# Nanobody mutations at the surface of a pimeloyl-ACP methyl ester carboxylesterase

A helical leucine marks the site studied here on a pimeloyl-ACP methyl ester carboxylesterase from Streptosporangiaceae. The starting nanobody both packs against this leucine and hydrogen-bonds to its backbone. All structures and outcomes below are computed predictions, untested by experiment.

Target sequence, possibly one domain of the protein: MTMIESRGIAYDEAGRATGACADAVVLVHAGVADRRMWEHQFRTLAREHRVIRYDWRGHGESRDPGPEVCHHEDLLAVLDALHVRRAVLVGCSMGGGYGVEAALAAPGRVAGLALIGLPVRLVQPGTPV

Starting binder sequence: DVQLVESGGGSVQAGGSLRLSCAASGKTDSIAIMGWFRQAPGKEREGVAAGIRSDGSTYYADSVKGRFTVSLDNAENTVYLQMNSLKPEDTALYYCAAWEESPGYSAYILRFDYWGQGTQVTVSS

Numbering is sequential along each chain and follows no antibody scheme. The leucine is target Leu104, met by framework residues Phe37 and Gly47 of the binder and by Ala50 of CDR2, its second binding loop. In CDR3, binder Leu110 bonds backbone to backbone with Leu113 in a target strand. Each variant is made from the running best, initially the starting design.

## Y108W and F112L

Both mutations lie in CDR3, where binder Tyr108 rests against target Val120 and binder Phe112 grazes target Ala103. The variant is predicted to associate far more readily than the starting design and becomes the running best.

The new tryptophan brushes target Leu113, Ala114 and Val123, and the new leucine brushes target Pro107. Binder Tyr105 also settles against target Val25 and Val88. The benefit may come from a better seating of the loop on nonpolar surface, but neither mutation can be credited alone.

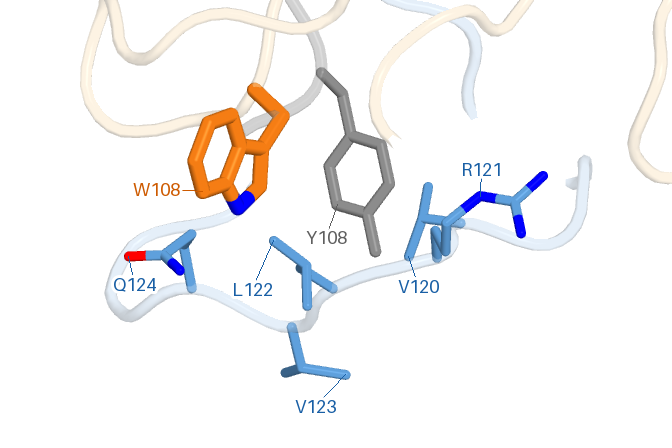
Y108W beside target Val120 to Gln124, with the old side chain gray, the new one orange and target residues blue. Only one of the repeated predictions is pictured each time, with dashes for its possible hydrogen bonds; the text goes by what most predictions agree on, which may be fewer bonds.

## E101D and R111Y

In CDR3, binder Glu101 and Arg111 lightly touch target Arg121 and Ala111, respectively. Modeling suggests that the binder loses affinity with these mutations, and they are dropped.

The aspartate has no stable contact, and the tyrosine only skims target Ala111 and Gly112. Binder Trp99 gains packing on target Leu113, but binder Tyr105 leaves its patch of target Val25, His49 and Val88. The shorter acid may fail to reach the arginine.

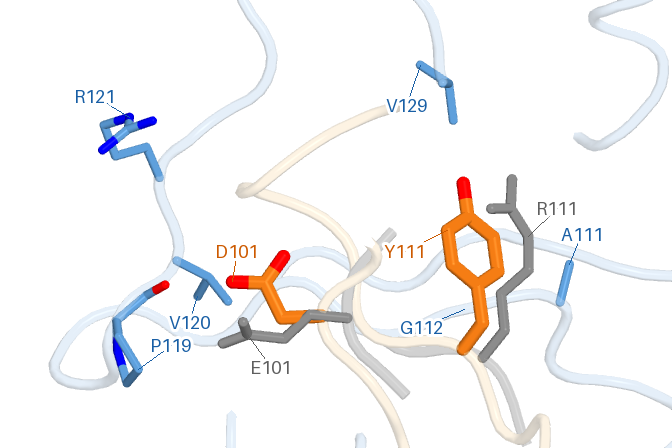
R111Y and E101D, with target residues including Ala111, Gly112 and Arg121.

## I52S

Binder Ile52 in CDR2 sits loosely against target Val100, Leu115 and Leu118. In short, the prediction for I52S is far worse, and isoleucine stays.

The serine hydrogen-bonds to the backbone of target Val120, but the binder shifts and its Tyr59 leaves target Gly97. A new polar bond apparently cannot replace a hydrophobic side chain among these nonpolar residues.

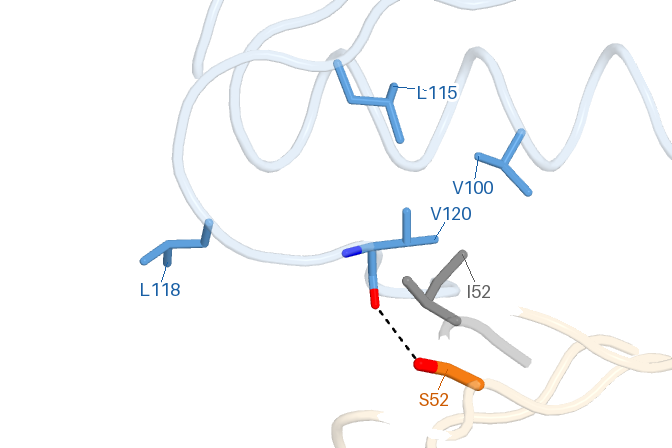
I52S among target Val100, Leu115, Leu118 and Val120.

## Y105F and L110V

Binder Tyr105 covers target Val25, His49 and Val88, while binder Leu110 lies against target Leu113 and Leu115. The variant is predicted to associate less readily than the running best and is set aside.

The phenylalanine lies on target Leu45 instead. The valine keeps the backbone bond and packing with target Leu113 but misses Leu115. Either the missing hydroxyl or the shorter aliphatic side chain could account for the loss.

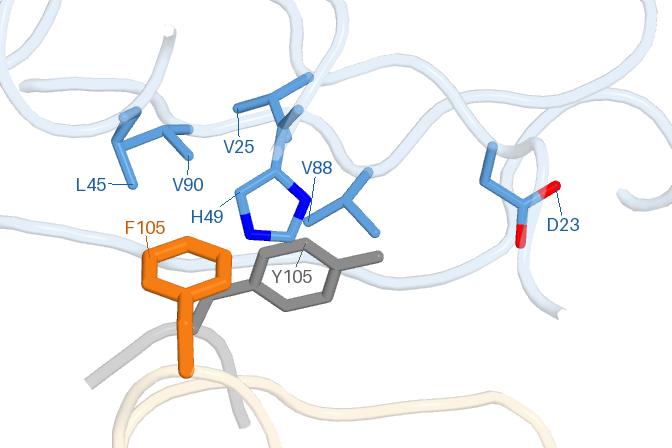
Y105F, with target residues including Val25, Leu45, His49 and Val88.

## D55Y and A107E

Binder Asp55 in CDR2 grazes target Leu118 and Pro119, and binder Ala107 in CDR3 has no lasting contact. Modeling suggests a large loss of affinity, so neither mutation is kept.

The tyrosine only brushes target Val120, the glutamate finds no partner, and binder Tyr105 loses target Val25 and His49. A new charge close to that packing may unsettle CDR3, although the bulky ring in CDR2 could also be responsible.

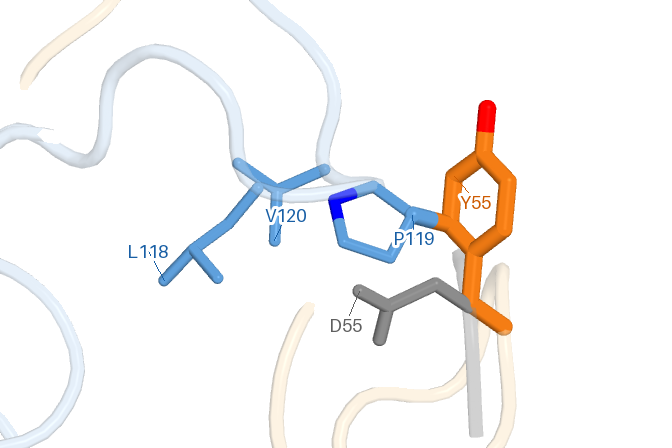
D55Y near target Leu118, Pro119 and Val120.

## S54L and L110F

Binder Ser54 in CDR2 rests on target Pro119, and binder Leu110 spans target Leu113 and Leu115. In a word, the predicted outcome is worse, and the running best stands.

The new leucine merely skims target Val120 and Arg121. The phenylalanine retains the backbone bond and contact with target Leu115 but no longer packs against Leu113. A rigid ring may fit this strand less well than leucine, though the lost proline contact may matter too.

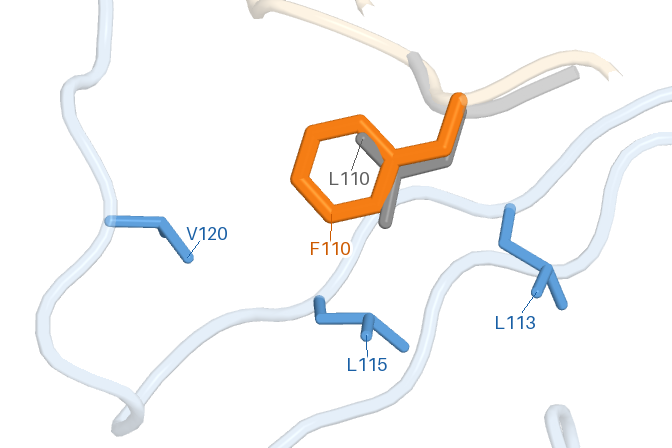
L110F beside target Leu113, Leu115 and Val120.

## Y105R and L110D

Binder Tyr105 occupies the patch around target Val25, and binder Leu110 holds the strand at target Leu113 and Leu115. The variant is predicted to associate far less readily than the running best and is discarded.

Neither new residue keeps a stable contact, and the backbone bond disappears. The binder moves, bringing its Ile33 onto target Leu115 and its Trp99 onto target Leu113. Charged groups are costly to strip of water, which probably makes them unsuitable for these largely nonpolar surfaces.

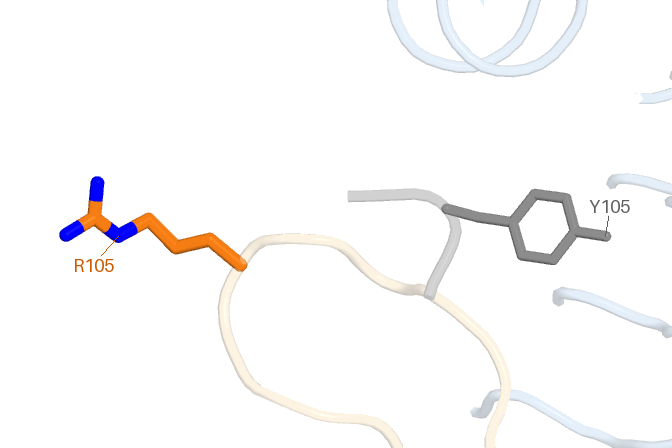
Y105R, with the old binder overlaid on the new pose and no target residue close enough to draw.

## L110N and R111Q

Binder Leu110 contacts target Leu113 and Leu115, and neighboring binder Arg111 just reaches target Ala111. Modeling suggests that affinity falls sharply, and the pair is dropped.

The asparagine keeps the backbone bond and packing at target Leu113 and adds a hydrogen bond to that backbone, but loses target Leu115. The glutamine grazes target Ala111 and Gly112. The added bond may not repay the lost hydrophobic contact, and removing the arginine's charge could contribute.

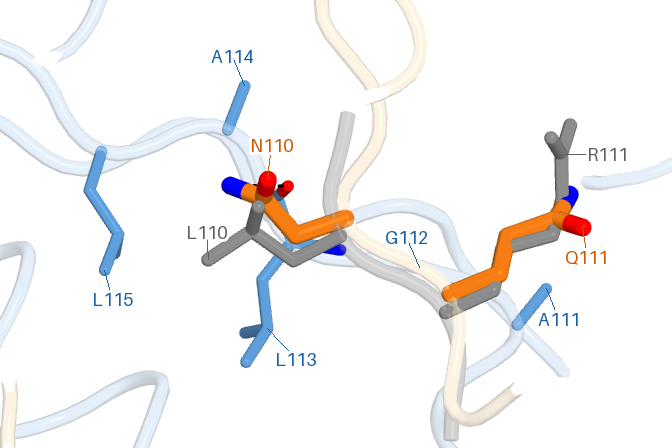
L110N and R111Q along target Ala111 to Leu115.

## E101W and Y105N

Binder Glu101 lightly touches target Arg121, while binder Tyr105 lies across target Val25, His49 and Val88. Summed up in a word, the prediction is worse, and both original residues stay.

The tryptophan packs against target Gln124, the asparagine holds no contact, and the binder changes position. A small amide probably cannot cover the patch as a ring does, and tryptophan offers the arginine no opposite charge.

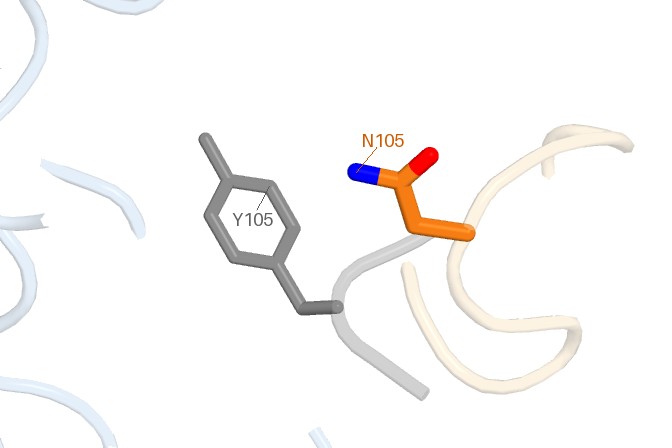
Y105N, with the old binder superposed on the new pose and no target residue within drawing range.

## D29E and D55S

Binder Asp29 in CDR1 has no stable contact, and binder Asp55 skims target Leu118 and Pro119. The variant is predicted to associate less readily than the running best and is not kept.

Neither replacement engages the target, yet the binder shifts and its Tyr105 leaves its patch. The effect appears indirect, and the local contacts do little to explain it.

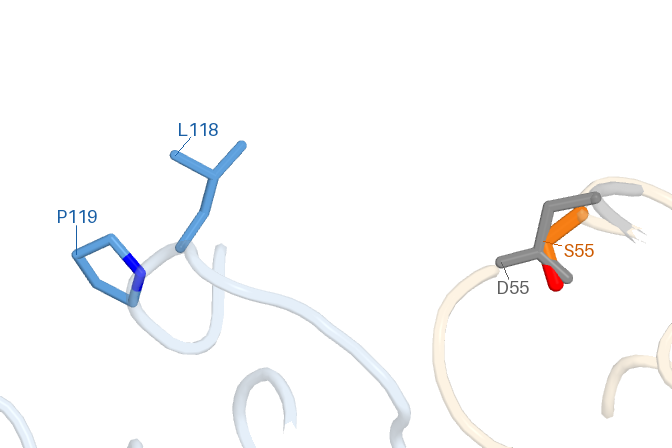
D55S near target Leu118 and Pro119.

## I31V

Binder Ile31 in CDR1 makes no persistent contact. Modeling suggests that the binder roughly retains its affinity upon I31V, and the running best is unchanged. Valine is equally uninvolved, so trimming this side chain probably removes nothing the interface uses.

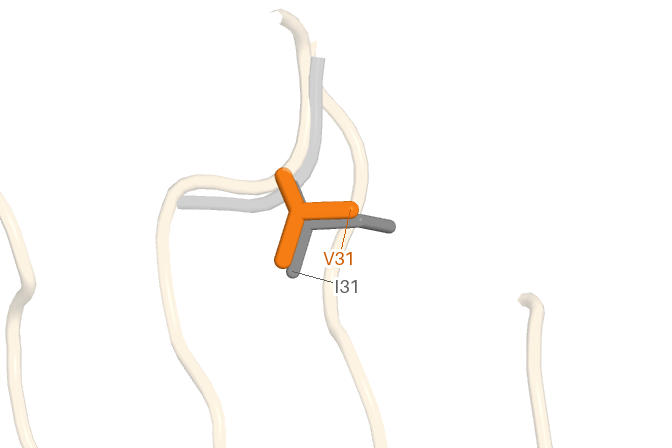
I31V, with no target residue close enough to draw.

## I33P and S106I

Binder Ile33 in CDR1 brushes target Leu113 and Leu115, while binder Ser106 in CDR3 has no regular partner. Put briefly, the prediction is far worse, and the pair is discarded.

The proline has no stable contact, and the new isoleucine reaches target Leu45. The binder moves, separating its Tyr59 from target Glu101 and its Asp62 from the like-charged target Glu73. Proline restricts the backbone and may distort CDR1, but its effect is not isolated.

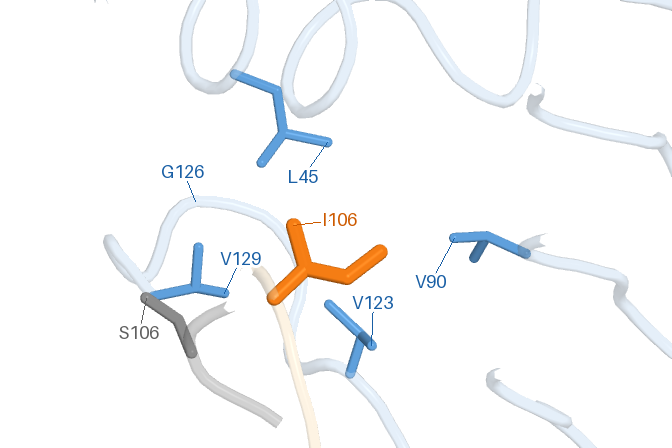
S106I, with target residues including Leu45, Val90 and Val123.

## A50H

Binder Ala50 sits directly against target Leu104. The variant is predicted to associate far less readily than the running best, so alanine stays.

No reliable bound arrangement emerges, leaving the new contacts unknown. The likeliest explanation is that a histidine ring cannot fit where a methyl group meets the helix.

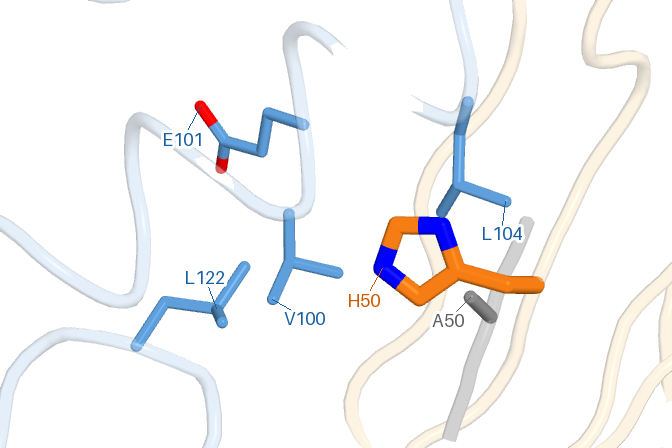
A50H with target Val100, Glu101, Leu104 and Leu122.

## S106A and L112N

Binder Ser106 lacks a stable contact, and binder Leu112 grazes target Pro107. Modeling suggests a large drop in affinity, and neither mutation is carried forward.

The binder shifts, with the alanine just reaching target Val129 and the asparagine unengaged. The leucine may support CDR3 more than its light contact implies, though the two mutations cannot be separated.

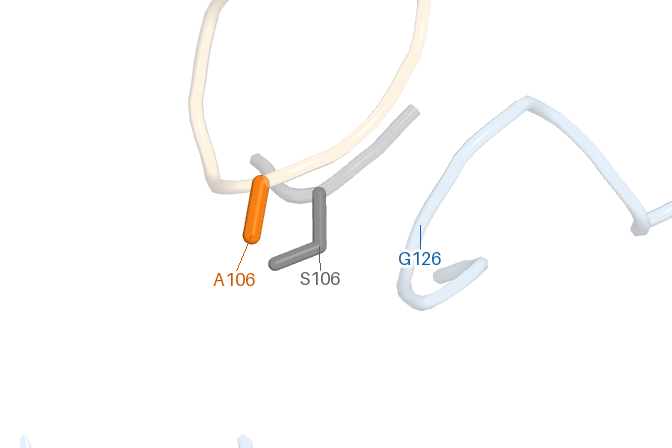
S106A near target Gly126.

## Y59H and W108H

Binder Tyr59 in CDR2 lies on helical target residues Gly97, Val100 and Glu101, and binder Trp108 skims target Leu113, Ala114 and Val123. In a word, the prediction is neutral, and the running best stands.

Binder His59 keeps the same helix contacts, and binder His108 still brushes target Leu113 and Ala114, suggesting that smaller rings suffice. Binder Tyr105 leaves its patch without evident cost, so losing that packing is not always decisive.

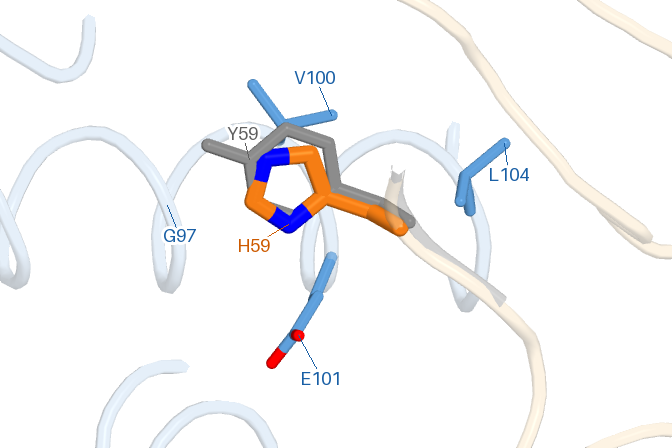
Y59H against target Gly97, Val100, Glu101 and Leu104.

## I31Y and I109T

Binder Ile31 has no lasting contact, whereas binder Ile109 in CDR3 rests on target Val88. The variant is predicted to associate far less readily than the running best and is dropped.

The binder cannot be placed with confidence. Threonine may be too polar for the surface around the valine, but a bulky tyrosine in CDR1 could also be disruptive.

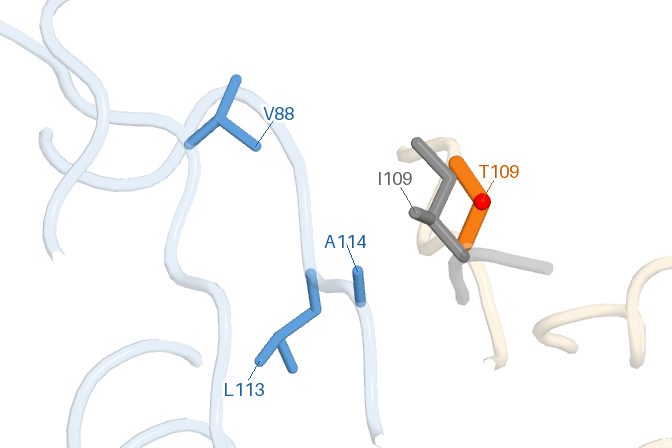
I109T with target Val88, Leu113 and Ala114.

## D113K

Binder Asp113 in CDR3 makes no stable contact with the target. Modeling suggests that the binder gains affinity upon D113K, and this variant becomes the running best.

The lysine has no stable partner either, so direct contacts do not explain the gain. Reversing the charge may alter the loop's conformation or its longer-range electrostatics.

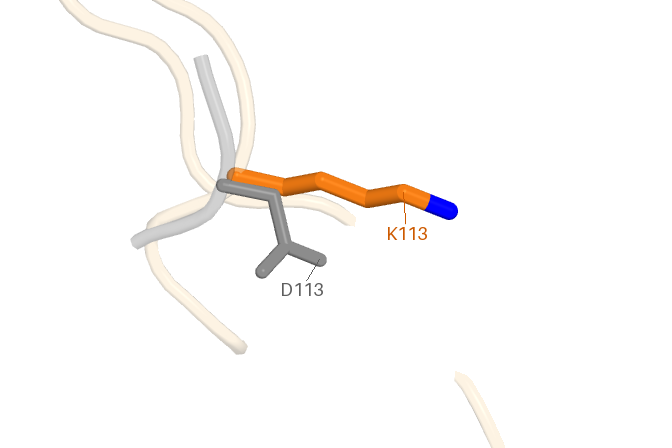
D113K, with no target residue near enough to show.

## S106W

In the running best, binder Ser106 now grazes target Val123 and Pro125. The one-word summary of this prediction is neutral, and serine stays.

The tryptophan spreads over target Val25, Leu45, His49, Val88 and Val90, while binder Tyr105 loses its hold on the same patch. One aromatic residue appears to replace another, for little net change.

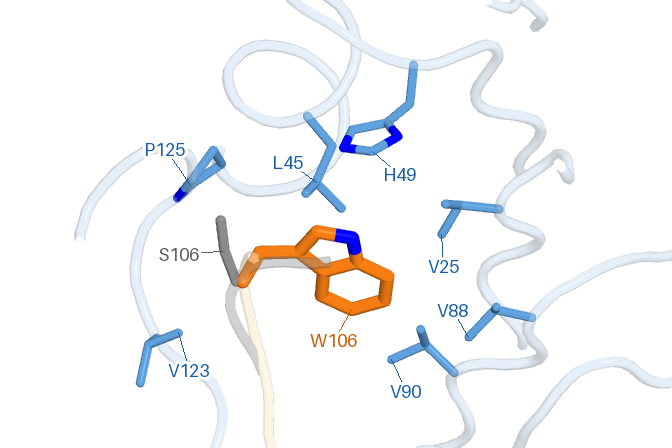
S106W, with target residues including Val25, Leu45, His49, Val88 and Val90.

## The design with Y108W, F112L and D113K

The best design overall carries these three CDR3 mutations and is predicted to bind far better than the starting design, with a confidently modeled interface.

Final sequence: DVQLVESGGGSVQAGGSLRLSCAASGKTDSIAIMGWFRQAPGKEREGVAAGIRSDGSTYYADSVKGRFTVSLDNAENTVYLQMNSLKPEDTALYYCAAWEESPGYSAWILRLKYWGQGTQVTVSS

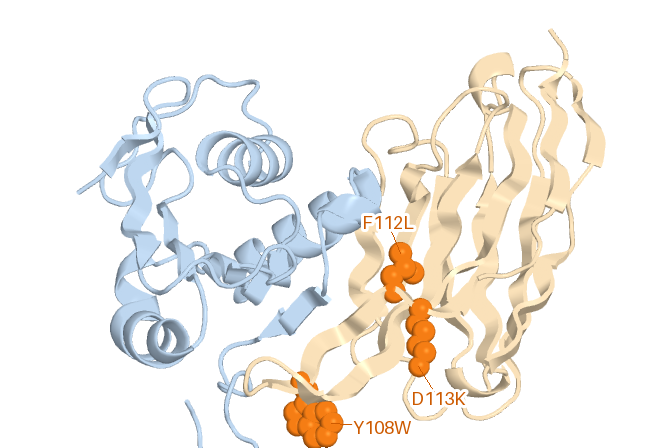
The whole final complex, with the target pale blue, the binder pale orange and the side chains of Y108W, F112L and D113K as orange spheres.

## What this target wants from a binder

The predictions favor nonpolar packing around backbone hydrogen bonds at target Leu104 and Leu113. At the helix, binder Phe37, Gly47 and a small Ala50 meet target Leu104, with a ring nearby at binder position 59 and a hydrophobic residue at 52. At the strand, leucine is the only residue tried at binder position 110 that packs against both target Leu113 and Leu115. Binder Ile109 and Tyr105 also appear preferred, although all three positions change only alongside other mutations.

The predictions also favor binder Trp108 and Leu112 as a pair, and lysine over aspartate at binder position 113. In the final model, salt bridges join binder Glu101 to target Arg121 and binder Lys65 to target Glu101.

The clearest changes to avoid in the binder are histidine's bulk at position 50 and serine at 52. Paired mutations also argue against charges or small amides at 105 and 110, polar residues at 109 and 112, proline at 33, and replacing Asp55, Glu101 or Arg111. An added hydrogen bond or larger ring brings no predicted benefit here when it comes at the expense of existing packing.